Biochemist: Our target is the carrier domain of nonribosomal peptide synthetase 2 from Gibberella zeae: EPVDEFESSLLVVVSRVMNFKVNKSTSLAAIGMDSLSAIKLASSLRNAGYSIDTTDLLTAKTVFDIIFAARRQI

The starting design is a nanobody: QVQLQESGGGLVQAGGSLRLSCTTSGFTFRILAVSWFRQAPGEEREFVGAILRFANLTDYADSVKGRFTISRDNAKNTFYLQMNSLKTEDTAVYYCAAKMPGGDDYDIREDYDYWGQGTQVTVSS

Folding the sequences together gives this model.
């Protein structure tokens, strides 16, 4: 599936913070997301320019849920 | 057609500064990242640093961190490498490269799709 630049850049940040190769369907639990990594990832995503908070990450099941949360912050 | 064109290379004394430019053309909204690599004679091509086009994320090789800064001007489709505190070991041909979105490799240190021809940087002692 083609991905746009907004999604692709977000996937770069997630891959770097979690140290895993990810796609939109990747389960956050399967790659070891926990409270500490959620805080770190939220901070990294905000620094990169995305509108996202730790609560969005703690409720997300997959990387798609992170992307969806980031887009709805209009 | 997609092209990258480097400029700004030259001869500079150790401790000096130089700014390289990479102008991209034929890329509308399809660049994930632009990176700088370098290659000295007899050595493998080495990652220098990268910047995402649509997010505020940069990455640098340890050997240049704190001395080199990558920036972009999206309105001019141009990416810059500011090189400060240059050392003789920074002597190399410097290449800019562009990585496309939509692949399954999101490691911005590798697998770049398009490459410029390179510009020589020579640091004399």
């Amino acid at each position: 599936e083609p991905v746009d630049e907004f999604e692709s850049s977000l996937l770069v940040v997630v891959s770097r913070v979690m140290n895993f190769k990810v796609n939109k369907s990747t389960s956050l639990a399967a790659i070891g997301m926990d409270s500490l990594s959620a805080i770190k990832l939220a901070s990294s995503l905000r620094n990169a320019g995305y509108s996202i908070d730790t609560t969005d990450l703690l409720t997300a099941k997959t990387v798609f849920d992170i992307i969806f949360a980031a887009r709805r912050q209009i | 057609q997609v092209q990258l064109q480097e400029s700004g290379g030259g001869l500079v004394q150790a401790g000096g500064s130089l700014r390289l430019s990479c102008t991209t053309s034929g890329f509308t909204f399809r660049i994930l990242a632009v990176s700088w690599f370098r290659q000295a004679p007899g050595e493998e091509r080495e990652f220098v640093g990268a910047i995402l086009r649509f997010a505020n994320l940069t990455d640098y090789a340890d050997s240049v961190k704190g001395r080199f800064t990558i920036s972009r001007d999206n309105a001019k489709n141009t990416f810059y490498l500011q090189m400060n505190s240059l050392k003789t070991e920074d002597t190399a041909v410097y290449y800019c490269a562009a990585k496309m979105p939509g692949g399954d490799d999101y490691d911005i240190r590798e697998d770049y799709d398009y490459w410029g021809q390179g510009t020589q940087v020579t640091v004399s002692s």

How does it sit on the target?

Structural biologist: All structures and binding outcomes here are computed predictions, not measurements. Numbering runs sequentially along each chain, without an antibody scheme.

The nanobody gathers its loops around one helical face, centered on target Val12. Binder Leu32 from CDR1, Leu52 from CDR2, and Tyr106 and Ile108 from CDR3 all meet that valine. To one side, binder Phe54 rests against target Glu5. To the other, binder Leu57 lies against target Val13 and Arg16, and binder Asp59 forms a salt bridge with the same arginine. Binder Asn56 and target Ala48 share a backbone hydrogen bond.

Biochemist: The first round is Y106R, in CDR3. What happens?

Structural biologist: It scores below the start, which remains the working design. The tyrosine covers target Ser8, Leu11 and Val12, whereas the arginine variant has no reliably predicted placement. A charged group is probably a poor substitute for an aromatic ring on this largely nonpolar patch.

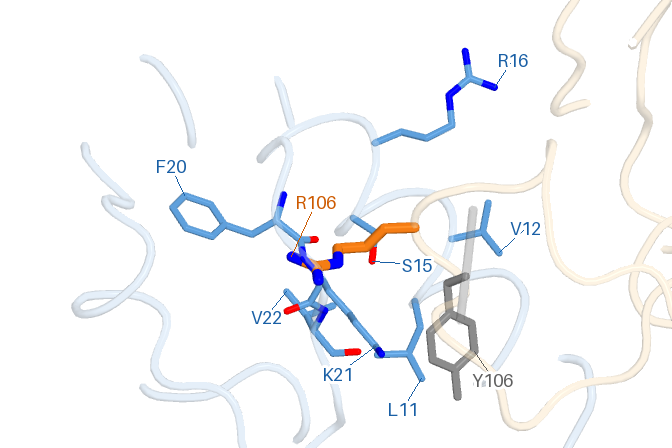
Y106R laid onto the earlier pose, with the old side chain gray, the new one orange, and target residues including Leu11, Val12 and Ser15 blue. The close-ups each come from a single predicted structure, whose polar contacts are dashed; the text counts only contacts that most of the models share.

Biochemist: What about L57E, in CDR2?

Structural biologist: It is predicted to bind far more weakly. Leucine lies against target Val13 and Arg16; with glutamate, the docking becomes uncertain. An acid might seem a natural partner for arginine, but the valine and the arginine's hydrocarbon stem apparently favor a hydrophobic neighbor.

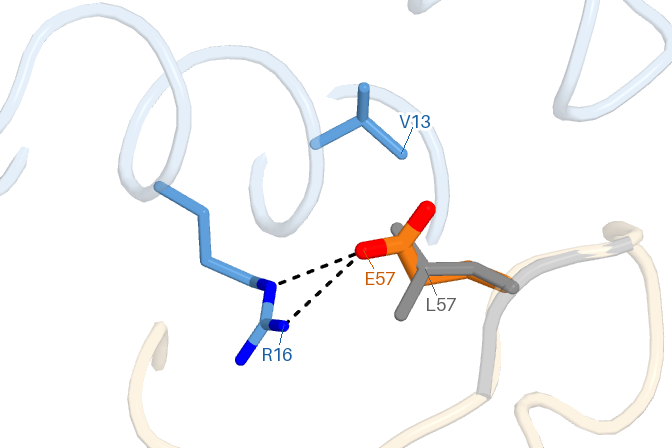
L57E beside target Val13 and Arg16.

Biochemist: How does F29L in CDR1 fare?

Structural biologist: It scores about level with the working design, so Phe29 stays. The ring only grazes target Glu5, and leucine makes no consistent contact, suggesting there is little interface to lose here.

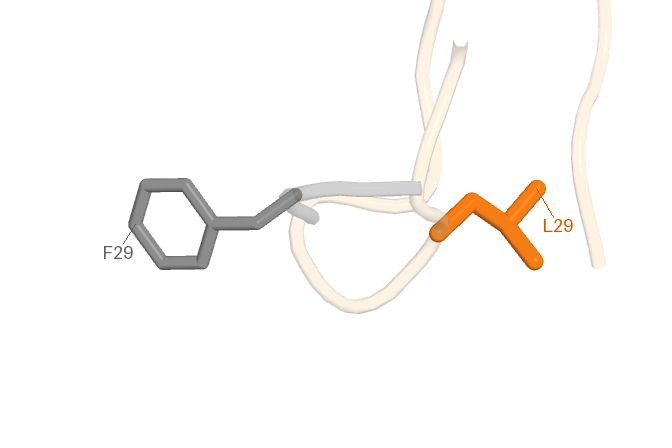
F29L, with the old binder laid onto the new pose and no target residue close enough to draw.

Biochemist: And N56L, in CDR2?

Structural biologist: The change is computed to be neutral and is not kept. Both residues touch target Ala48 and make the same backbone hydrogen bond with it. That bond needs no side-chain atoms, which probably explains the tolerance.

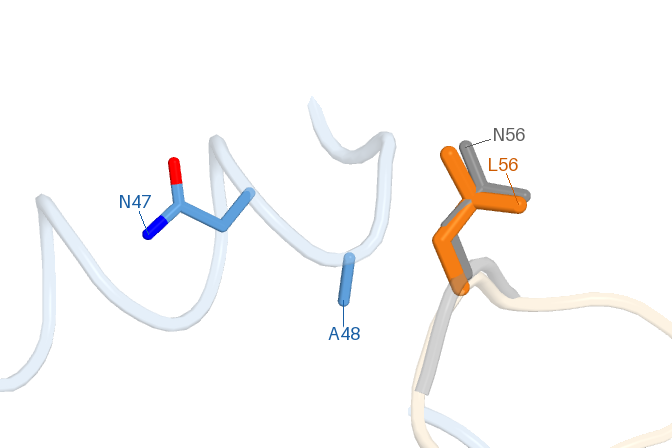
N56L near target Asn47 and Ala48.

Biochemist: What does I108P do in CDR3?

Structural biologist: It scores far below the working design. Isoleucine presses against target Val12, while the proline variant cannot be placed with confidence. Proline restricts the backbone and lacks an amide hydrogen, so it may distort the loop as well as remove a hydrophobic contact.

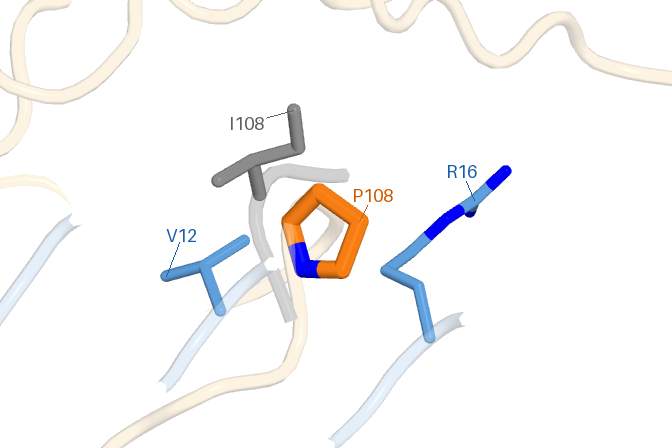
I108P with target Val12 and Arg16.

Biochemist: Back in CDR1, what comes of I31N?

Structural biologist: It is computed to be strongly unfavorable. Ile31 has no persistent contact with the target, yet asparagine leaves the complex uncertain. The contacts don't explain this; perhaps isoleucine supports the loop's shape.

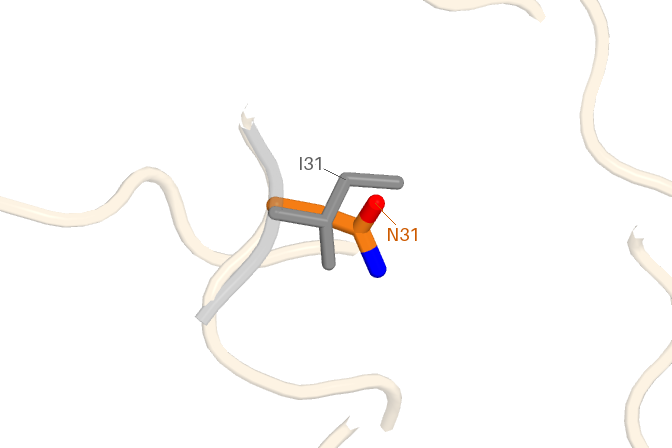
I31N, with no target residue near enough to be shown.

Biochemist: And its neighbor, with R30Q?

Structural biologist: Predicted binding is essentially unchanged, and Arg30 stays. Arginine only brushes target Glu5. Glutamine makes fuller contact with it, but that brings no evident advantage.

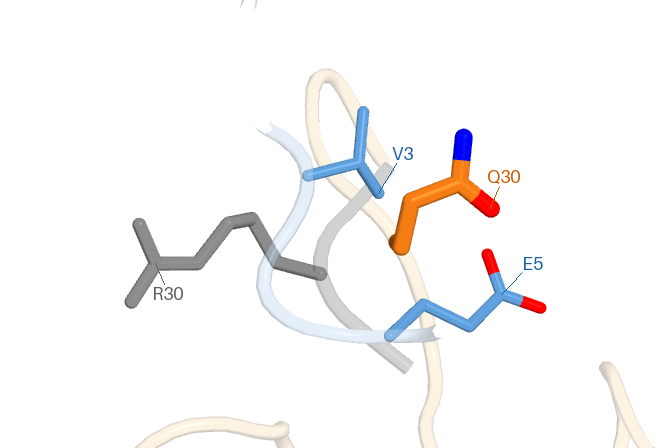
R30Q alongside target Val3 and Glu5.

Biochemist: The next round is F54I, in CDR2. How does it compare?

Structural biologist: It is predicted to bind more tightly and becomes the working design. Isoleucine rests against target Glu5 as phenylalanine does, but neighboring binder Arg53 now forms a salt bridge with that glutamate. The smaller side chain may give the charged pair room to meet, so the benefit could be indirect.

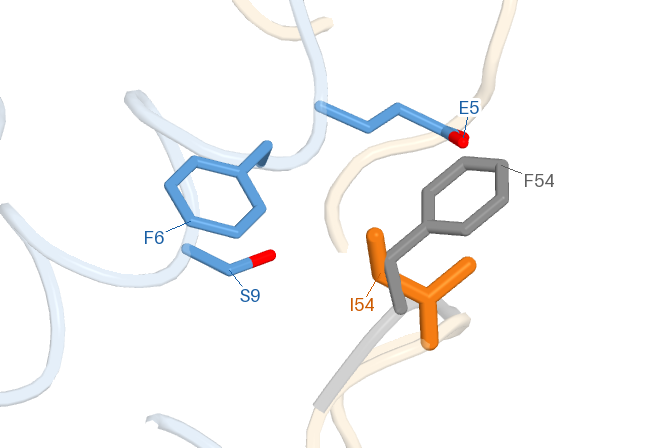
F54I with target Glu5, Phe6 and Ser9.

Biochemist: On that background, what about L32S in CDR1?

Structural biologist: It scores far below the working design, so Leu32 stays. Leucine here spans target Ser8, Ser9 and Val12, and the serine variant finds no dependable binding position. Serine is probably too short and polar to cover that stretch of helix.

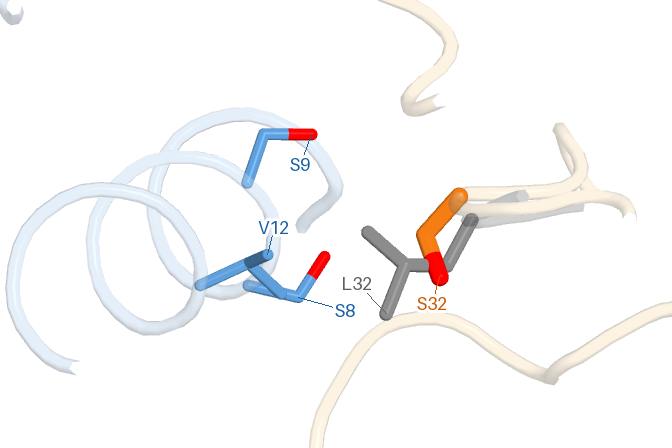
L32S facing target Ser8, Ser9 and Val12.

Biochemist: What is the result of R53Y, in CDR2?

Structural biologist: It is predicted to bind much more weakly. The salt bridge from Arg53 to target Glu5 disappears, and tyrosine makes no lasting contact. Binder Arg30 picks up a bridge to Glu5 and binder Ile54 reaches target Phe6, but these do not compensate. It seems to matter where the positive partner comes from.

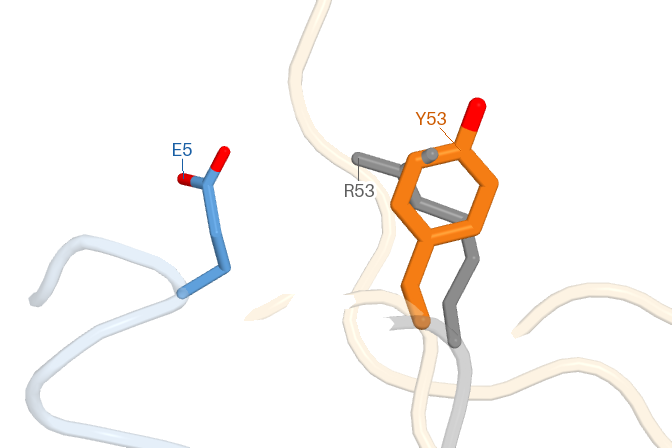
R53Y and target Glu5.

Biochemist: Returning to position 57, how about L57F?

Structural biologist: It is predicted to bind far more tightly, making F54I+L57F the working design. Phenylalanine has the same target partners as leucine, Val13 and Arg16. Its broad ring plausibly covers them better, and aromatic faces can interact favorably with arginine. Together with the glutamate result, this suggests a preference for ample nonpolar surface. The gain comes even though binder Arg109 now sits near the similarly charged Arg16.

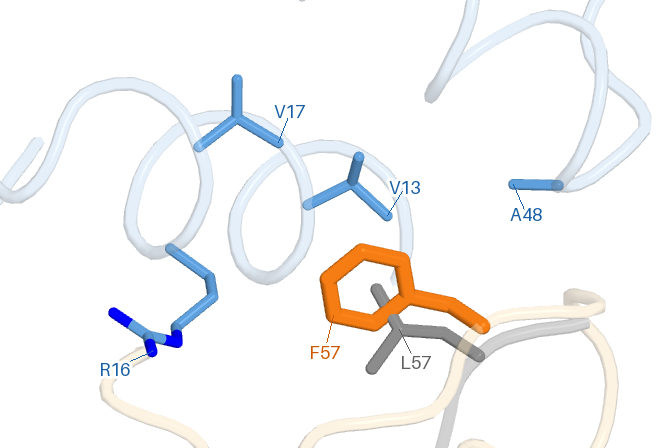
L57F among target Val13, Arg16, Val17 and Ala48.

Biochemist: Then what does R109W do, in CDR3?

Structural biologist: It is computed to be unfavorable, and Arg109 stays. Tryptophan removes the close pairing of positive charges and lies against target Arg16. Both look helpful, so the contacts do not account for the loss. Removing an apparent repulsion need not improve a design.

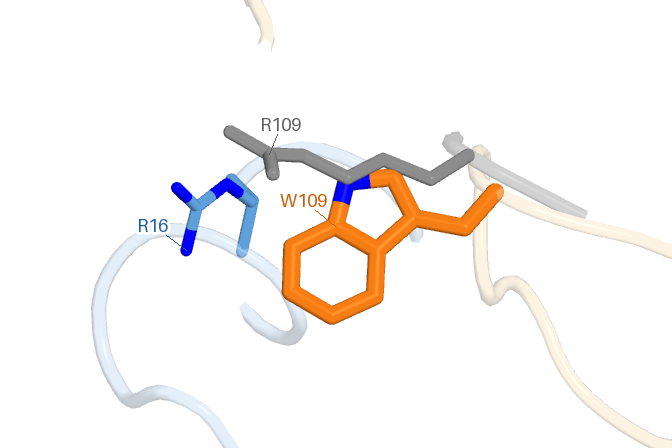
R109W next to target Arg16.

Biochemist: And Y106W, in the same loop?

Structural biologist: It scores far below the working design. Tryptophan keeps the contacts with target Ser8 and Leu11, adds Pro2, and hydrogen-bonds to the backbone of Val22, but it loses Val12. The larger ring seems to trade a central contact for peripheral ones. With arginine also disfavored, tyrosine's particular fit probably matters.

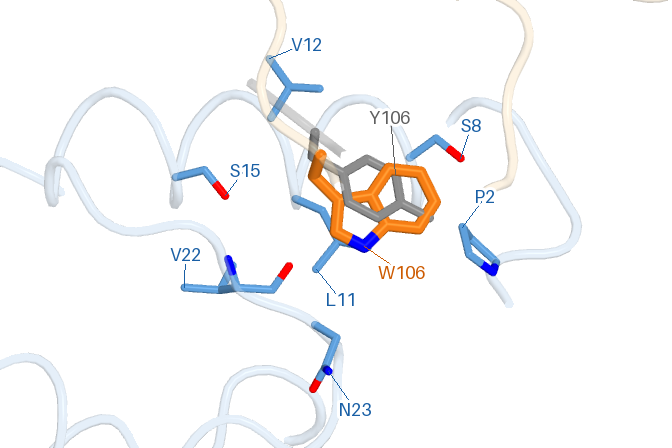
Y106W with target residues including Pro2, Ser8, Leu11, Val12 and Val22.

Biochemist: How does A55T in CDR2 turn out?

Structural biologist: It is predicted to bind more weakly. Alanine touches target Ala48; threonine also reaches target Tyr50, and binder Ile54 gains target Ser9. However, binder Asn56 loses both its contact and its backbone hydrogen bond with Ala48. The branched side chain may nudge the loop out of position.

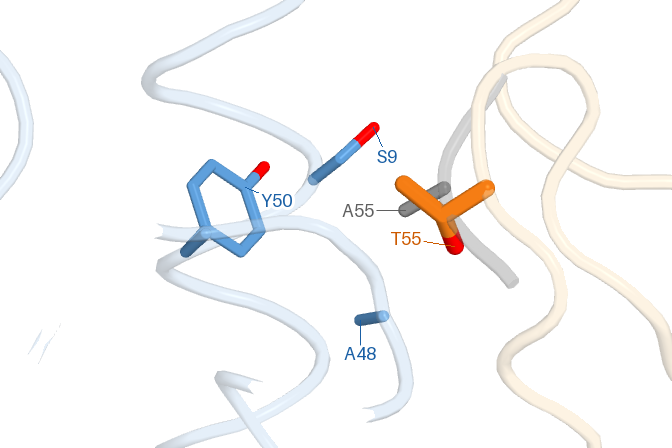
A55T near target Ser9, Ala48 and Tyr50.

Biochemist: What about D107R, in CDR3?

Structural biologist: The change is computed to be strongly unfavorable. Aspartate only skims target Ser15, yet the arginine variant has no trustworthy docking. So light a contact explains little. A positive charge near target Arg16, or a disturbed loop, could be responsible.

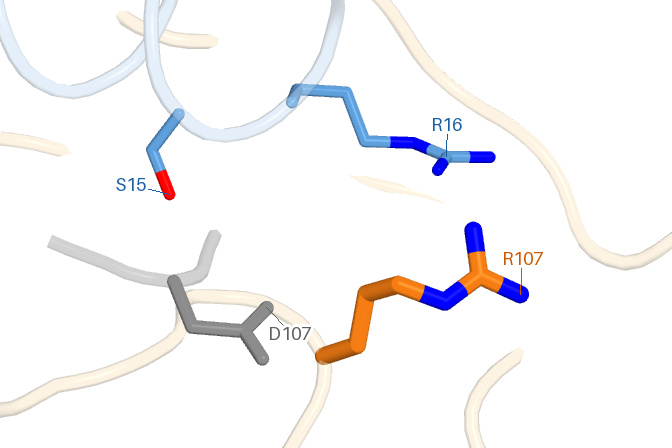
D107R laid onto the earlier pose, with target Ser15 and Arg16.

Biochemist: And P101L, also in CDR3?

Structural biologist: It scores above the working design and is carried forward with F54I+L57F. Proline touches target Val3, while leucine reaches both Val3 and Glu5. Its longer side chain probably extends the covered surface, though a freer backbone may contribute too.

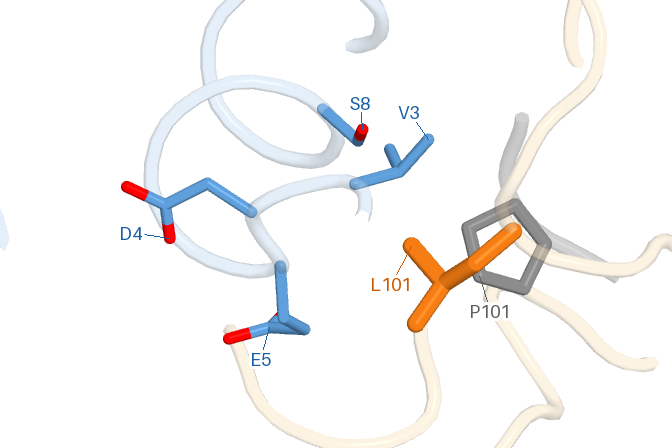
P101L beside target Val3, Asp4, Glu5 and Ser8.

Biochemist: What happens with R30N, in CDR1?

Structural biologist: It scores about the same and is not adopted. Arginine now has just a glancing contact with target Val3, and asparagine has none that persists. As with glutamine earlier, the side chain here seems to matter little.

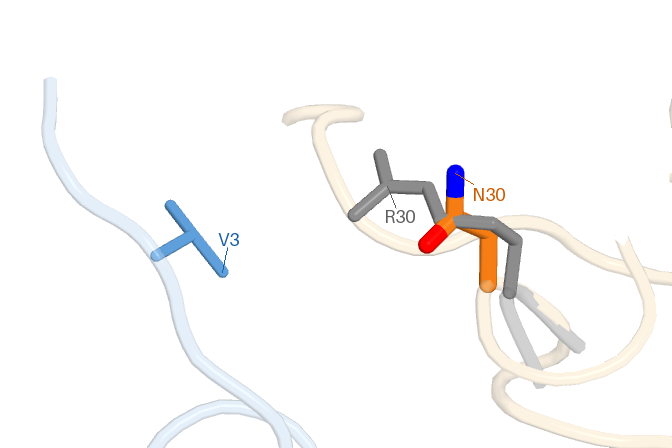
R30N with target Val3.

Biochemist: Which design is best overall?

Structural biologist: F54I+L57F+P101L, which is predicted to bind far more tightly than the start. Its sequence is: QVQLQESGGGLVQAGGSLRLSCTTSGFTFRILAVSWFRQAPGEEREFVGAILRIANFTDYADSVKGRFTISRDNAKNTFYLQMNSLKTEDTAVYYCAAKMLGGDDYDIREDYDYWGQGTQVTVSS

The complex is modelled with confidence. It also shows binder Asp105 and Glu110 forming salt bridges with target Lys21, and binder Asn56 hydrogen-bonding to the backbone of target Asn47. The bridge from binder Arg53 to target Glu5 is not evident in this model, so its lasting role is uncertain.

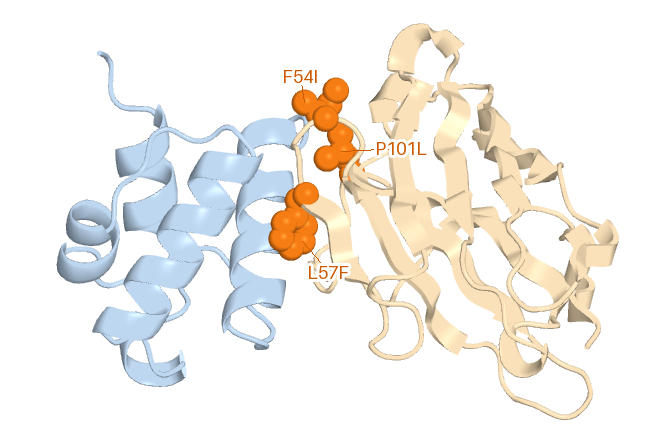
The whole final complex, with the target pale blue, the binder pale orange, and the side chains changed by F54I+L57F+P101L as orange spheres.

Biochemist: So what does this target want from a binder?

Structural biologist: The predictions favor a well-fitted hydrophobic cover over the target helix around Ser8, Ser9 and Val12, supplied by binder Leu32, Leu52, Tyr106 and Ile108. They favor an aromatic ring at binder position 57 against target Val13 and Arg16, and aliphatic side chains at 54 and 101 toward target Glu5 and Val3. Around the rim, binder acids pair with target Arg16 and Lys21, although no round tests those bridges directly. A small residue at binder position 55 appears to preserve the neighboring backbone bond to target Ala48.

Binder positions 29, 30 and 56 tolerate the changes tried. The predictions argue against polar or charged replacements in the hydrophobic center, proline at 108 and tryptophan at 106. They also favor keeping binder Ile31, Arg53, Asp107 and Arg109 over the replacements tried, even where the modelled contacts make them look dispensable.